# Redesigning a nanobody against a Nocardia FCD domain-containing protein

The starting design was a 120-residue nanobody (VHH) modelled against an FCD domain-containing protein from Nocardia, possibly just one domain of it. All structures and binding effects described here were computed, not measured.

Target sequence: MTWTELHQRTDIVHTVLARAQVDPNDPGLFAGLPDLDRLFGGVDGLLRALANRWDNHLRVKVEQAEFDGKTLVEAYLELAAEQPALRALLDAHTAIGQTTRDRALAR

Starting nanobody: QVQLQESGGGLVQAGGSLRLSCAASGRTESILQVAWFRQTPGKEREFVAAIDWLLGGTLYADSVKGRLTISRGNAKNTVSLQMNVLKPDDTAVYYCAAYVSVDDNKYDYWGQGTQVTVSS

Predicted complex (target, then binder):
């Protein structure tokens, strides 16, 4: 992966999250994203990449919560408050997002 | 303006570990992403790992997945690359790079590089 490709991927992610901040159900949420198919494998690939970013960050929050004596639910809620656009996007567009939330809250 | 300073390189035996650090200063609030690249003589820079500055999302090259970990460092405005189970093929100069947005303009900043040498 090249530095230019990293820029292009980062720009797509930030664009979609900015749109989701306004309306996660925007019919144009994924429109006009240059090279989406090549960089992410389309919308499904982008959603998978965003879900993985959430999961990796949540894992770190859970590890910190165990150290700090916080519950898993508290860790999840802190992350959701820090990244509301990402959470809303995942809830609206992926079964993976819903499953991850259900697992965190059940613990 | 963003300045990047790498540290933590050195000589290590195969199977050993090193922790690289990248300290960012200047307009650090404008950073979108930090990445590590590595380069051996006669080759182009190879992507190693990246982290989104605010989102914390990480991405790894397949060649390093499971052995190297990028994270925000303990010190403010730092990024760490934890390097475990090092192999001679990991020998390279490691560069920290930042992708920065100020208003409508995009900028790249690179560190000076730090040498990692893995001996058998």

Residues are numbered sequentially along each chain, not by an antibody scheme. The nanobody lay mainly along the target helix carrying Trp3, Leu6, His7, Thr10, Asp11 and His14. Its framework and CDR3 surrounded target Trp3, CDR3 also reached His7 and Asp11, and CDR1 met Thr10 and His14. CDR2 extended to target Met1, Leu17, Arg53, His57 and Gln83.

Each design was made by mutating the best nanobody so far and was compared with it.

## 1. D52R

Asp52 in CDR2 formed a salt bridge with target Arg53, and D52R reversed its charge. The mutation was expected to hurt, though with some doubt, and was dropped. The complex could not be modelled reliably, so the new contacts were unknown. Placing a positive charge near Arg53 may have turned attraction into repulsion.

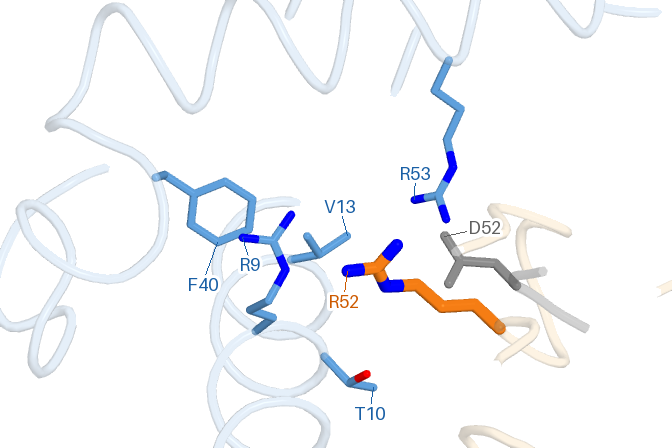
D52R with target Arg9, Thr10, Val13, Phe40 and Arg53, showing the old side chain in gray, the new one in orange and target residues in blue. In every panel, a dashed line is a polar contact in that particular model; some don't hold up in repeat predictions, and the text doesn't count them.

## 2. Q33I

Q33I replaced a CDR1 glutamine that hydrogen-bonded to target Thr10. Predicted affinity rose, making this the best design so far. Ile33 rested against target Leu6 and Thr10, and nanobody Ala50 also reached Leu6, although Lys106 lost its salt bridge to target Asp11. Leucine and the methyl group of threonine offer a nonpolar surface, and covering it was probably worth more than the hydrogen bond.

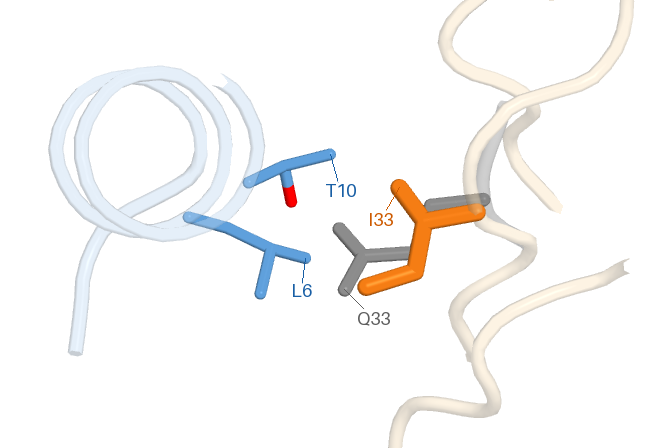
Q33I beside target Leu6 and Thr10.

## 3. G57A

Gly57 in CDR2 only grazed target Arg53, and G57A gave it a methyl group. This design scored below the Q33I nanobody and was discarded. Ala57 made a backbone hydrogen bond to target His57, but nanobody Ala50 left target Leu6, and Leu55 left target Leu17. Glycine allows backbone angles that other residues resist, so the loop may have needed that freedom.

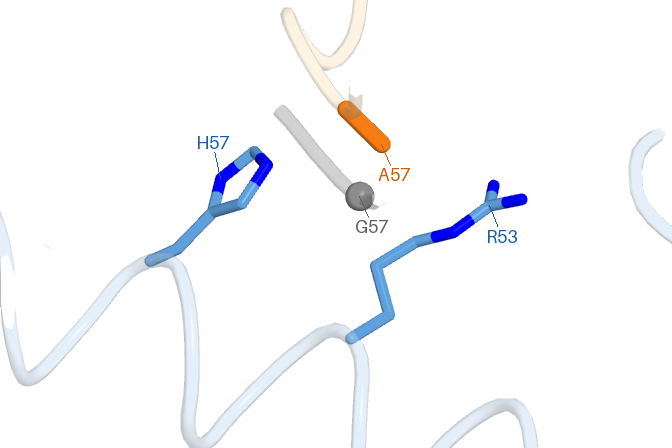
G57A with target Arg53 and His57.

## 4. D52E/K106R

These mutations changed side chains while preserving their charges. In the best design so far, CDR2 Asp52 hydrogen-bonded to target His14 and paired with Arg53, while CDR3 Lys106 hardly reached target Asp11. The modelled interface improved, and both mutations were carried forward.

Glu52 gave up the His14 bond but lay against Arg53 and kept that salt bridge. Arg106 formed a salt bridge with Asp11. Longer reach may have helped both pairings, but the credit could not be divided.

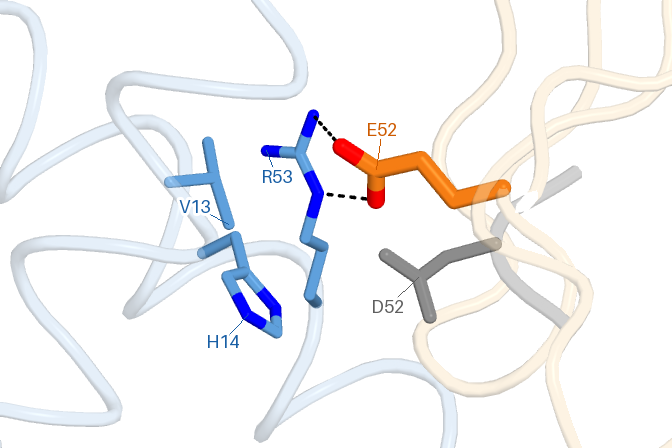
D52E with target Val13, His14 and Arg53.

## 5. G57R

G57R put a long, positive side chain on the CDR2 glycine that brushed target Arg53. Predicted affinity fell sharply, and the glycine stayed. Arg57 contacted target Met1 but sat close to the like charge of Arg9. The nanobody shifted, gaining contacts with target Trp3 and His7 while losing others with Met1, Leu6 and Thr10. Repulsion plausibly added to the cost of replacing glycine.

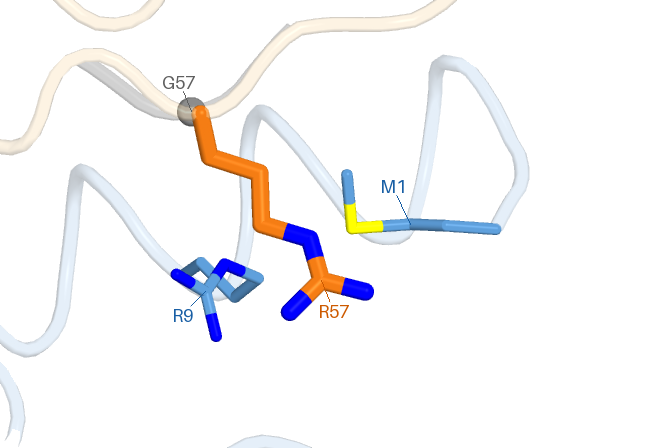
G57R near target Met1 and Arg9, with the old nanobody overlaid on the new pose.

## 6. L32I

Leu32 in CDR1 lay across target Thr10 and His14 before L32I moved its branch point nearer the backbone. The result scored below the best design so far and was set aside. Ile32 retained Thr10 but missed His14. The two residues are equally large and similarly hydrophobic, so shape was the likely difference.

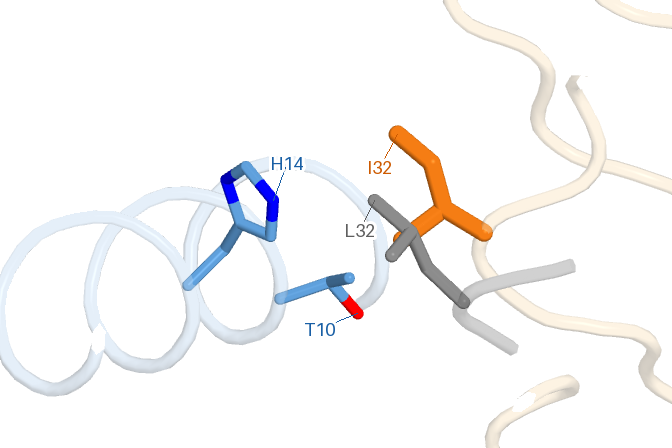
L32I against target Thr10 and His14.

## 7. Y99D/R106K

In CDR3, Tyr99 covered target Trp3, His7, Thr10 and Asp11 and hydrogen-bonded to Asp11, which also paired with Arg106. With Y99D/R106K, the modelled interface deteriorated badly, and neither mutation was kept.

The nanobody adopted a different pose, with Asp99 scarcely meeting His7 and Lys106 holding no stable contact. Removing a broad ring and introducing a negative charge near Asp11 could explain the loss, but the lysine may have contributed too.

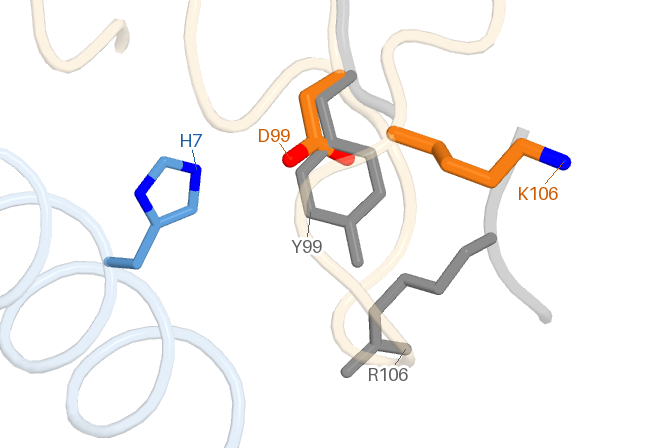
Y99D/R106K with target His7, the old nanobody superimposed on the new pose.

## 8. G56M/A97V

G56M/A97V enlarged CDR2 Gly56, which skimmed target His57, and CDR3 Ala97, which sat against target Trp3. Together they were expected to hurt, so both were dropped.

Met56 still hardly met His57, and Val97 made only faint contact with Trp3. Nanobody Ala50, Leu55 and Leu59 lost interactions with target Leu6, His57 and Arg9, respectively. The extra bulk may have disturbed the fit, though neither mutation could be blamed individually.

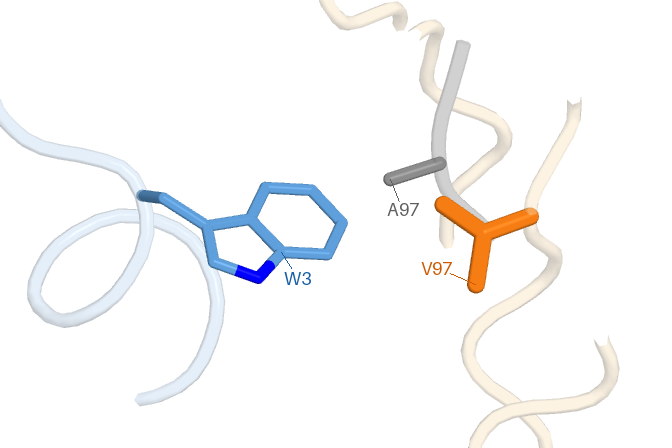
A97V next to target Trp3.

## 9. D108G

Asp108 in CDR3 hydrogen-bonded to target Trp3 and His7 and leaned on Trp3. D108G removed its side chain. This design scored far below the best design so far and was abandoned.

Gly108 had no lasting target contact, and the pose shifted. Nanobody Phe47 and Ala50 moved onto Trp3, while contacts with target Met1, Leu6 and Thr10 were lost. Position 108 apparently needed a side chain able to engage Trp3 and His7.

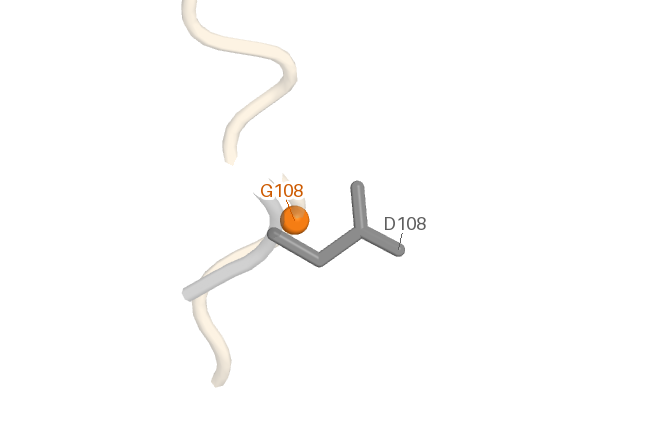
D108G with the old nanobody overlaid on the new pose and no target residue near enough to draw.

## 10. Y99F

Y99F removed the hydroxyl from CDR3 Tyr99, which spanned target Trp3, His7, Thr10 and Asp11 and hydrogen-bonded to Asp11. Predicted affinity was essentially unchanged, and tyrosine was retained.

Phe99 contacted only Trp3 and His7. In a shifted pose, nanobody Phe47 and Ala50 gained contact with Trp3 while Phe37 lost it. The hydrogen bond seemed dispensable with the ring present, although the rearrangement may have offset its loss.

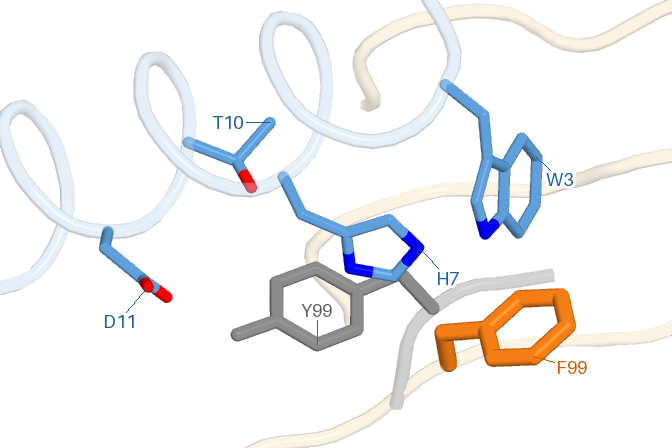
Y99F with target Trp3, His7, Thr10 and Asp11.

## 11. D108Y

D108Y exchanged the CDR3 aspartate that hydrogen-bonded to target Trp3 and His7 for an aromatic residue. The design scored above its parent and became the best design so far.

Tyr108 lay against both target rings and hydrogen-bonded to His7. The pose shifted, bringing nanobody Ile33 to target His7, Phe47 to Trp3 and Glu52 to Leu6, at the expense of other contacts with Met1, Leu6 and Thr10. Tyrosine probably suited this spot by combining a broad surface with a polar group. A negative charge was evidently unnecessary.

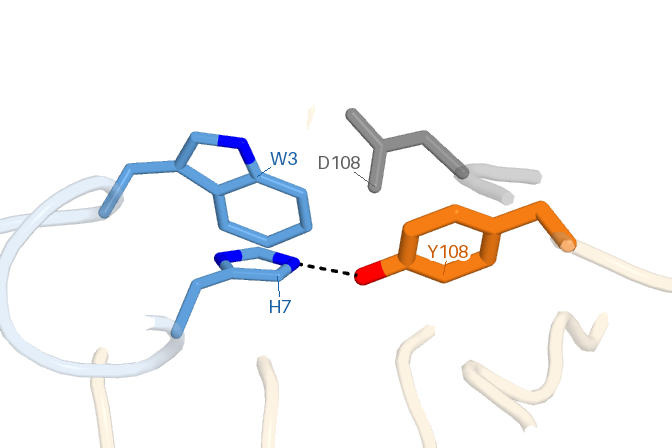
D108Y beside target Trp3 and His7.

## 12. Y99W

CDR3 Tyr99 now rested on target His7 and hydrogen-bonded to Asp11, and Y99W enlarged its ring system. The design scored about level with the best design so far, which stayed in place. Trp99 touched His7 and Asp11 without the hydrogen bond. As with phenylalanine, this suggested that having an aromatic ring mattered more than its identity.

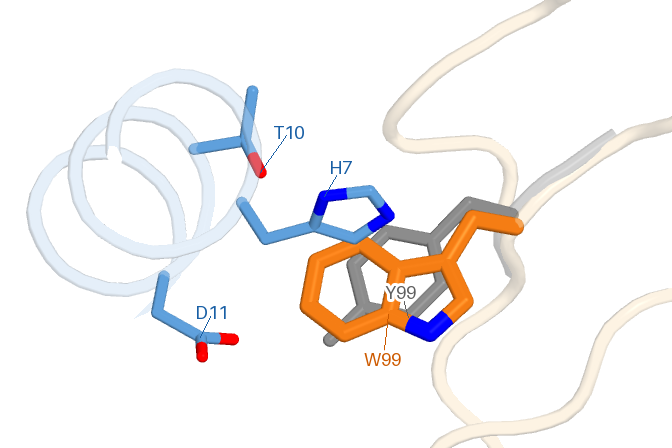
Y99W with target His7, Thr10 and Asp11.

## 13. E52D

Since the pose shift, CDR2 Glu52 had lain against target Leu6 and Thr10 and formed its salt bridge with Arg9. Shortening it with E52D was expected neither to help nor to hurt, and glutamate remained.

Asp52 kept only the Leu6 contact. Nanobody Leu32 regained target Thr10, and Leu54 reached Val13 and His14, while Leu55 left target Leu50. These changes may have balanced out, so the Arg9 salt bridge did not appear essential.

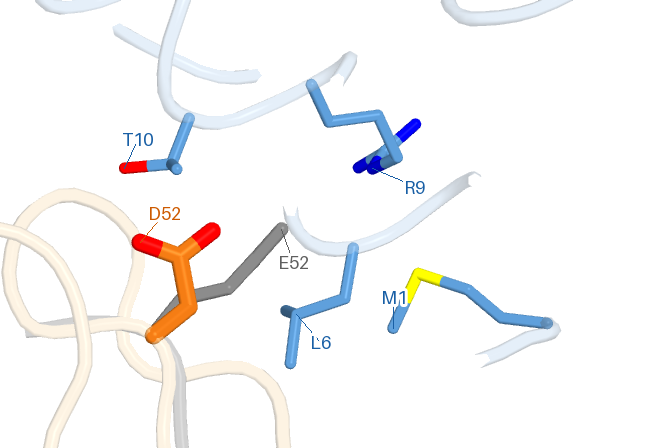
E52D among target Met1, Leu6, Arg9 and Thr10.

## 14. S101A

Ser101 in CDR3 touched target His14 and hydrogen-bonded to it, and S101A deleted its hydroxyl. The modelled interface improved, giving a new best design so far. Ala101 stayed against His14, and nanobody Leu32 recovered its contact with target Thr10. Burying a hydroxyl means stripping away water, a cost this hydrogen bond may not have repaid.

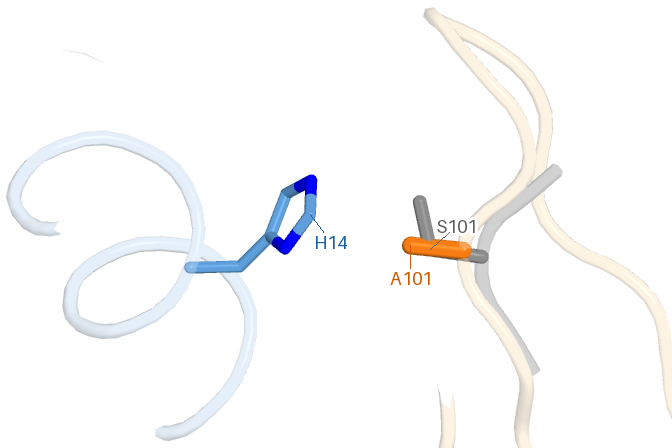
S101A against target His14.

## 15. Y107T

Y107T shrank a CDR3 tyrosine that had no persistent contact with the target. Predicted affinity held roughly steady, and the mutation was not adopted. Thr107 made no stable contact either, which probably explained why the exchange mattered so little.

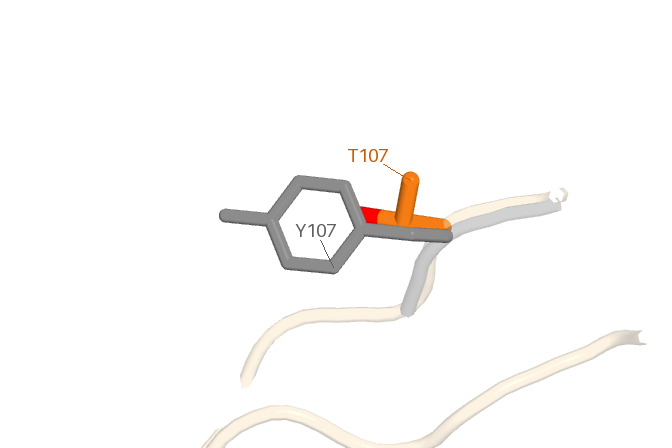
Y107T, with no target residue close enough to be shown.

## 16. G57T

CDR2 Gly57, now in glancing contact with target Met1, received a branched, polar side chain through G57T. The mutation was expected to hurt and was not kept. Thr57 touched Met1 and hydrogen-bonded to target Arg9, and nanobody Leu59 reached target Leu6. These added contacts did not explain the decline. Since alanine and arginine had also scored below glycine, a backbone preference was a reasonable inference.

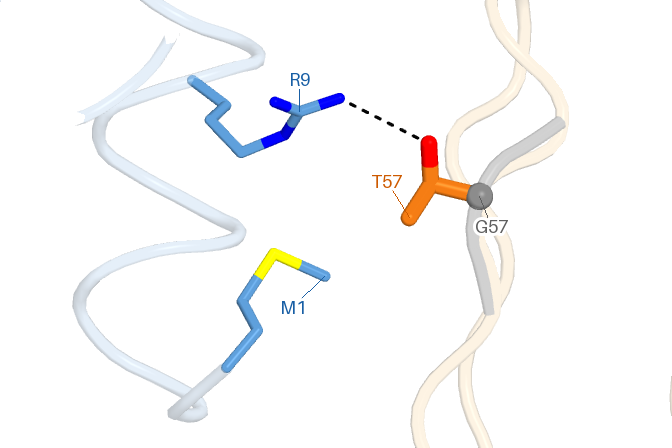
G57T with target Met1 and Arg9.

## The resulting nanobody

The best design overall was design 14, carrying Q33I/D52E/S101A/K106R/D108Y. It scored far above the starting nanobody, and its interface was predicted with confidence.

Final nanobody: QVQLQESGGGLVQAGGSLRLSCAASGRTESILIVAWFRQTPGKEREFVAAIEWLLGGTLYADSVKGRLTISRGNAKNTVSLQMNVLKPDDTAVYYCAAYVAVDDNRYYYWGQGTQVTVSS

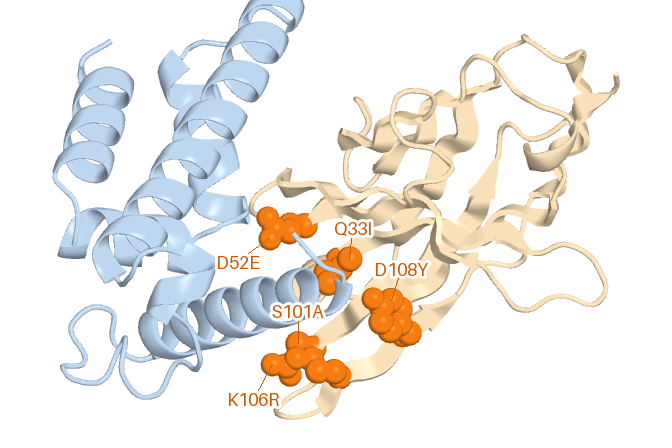
The final complex, with the target in pale blue, the nanobody in pale orange and side chains that differ from the start as orange spheres.

## What this target wants from a binder

The predictions favor close, largely nonpolar coverage of the target helix from Trp3 to His14. In the final model, nanobody Ala35, Phe37, Phe47, Leu59 and Tyr108 surrounded Trp3. Tyrosine is preferred at nanobody position 108, where it also hydrogen-bonded to target His7, and any of the aromatic residues tried serves at 99. Isoleucine at 33 suits target Leu6 and Thr10, while leucine at 32 and alanine at 101 suit His14. Nanobody Leu55, never varied, occupied a nonpolar patch formed by target Val13, Phe40, Ala49 and Leu50.

The models also favor complementary charges: either acidic residue at nanobody position 52, near target Arg9 and Arg53, and arginine at 106 facing target Asp11, although that arginine was never tested alone. Position 107 appears tolerant.

The predictions argue against replacing nanobody Gly57, removing the side chain at 108, putting isoleucine at 32 and, less firmly, putting arginine at 52. The pairs Y99D/R106K and G56M/A97V are also disfavored. Hydrogen bonds alone are a poor guide here, since predicted affinity rose when they were given up at positions 33 and 101 and fell when they were gained at 57.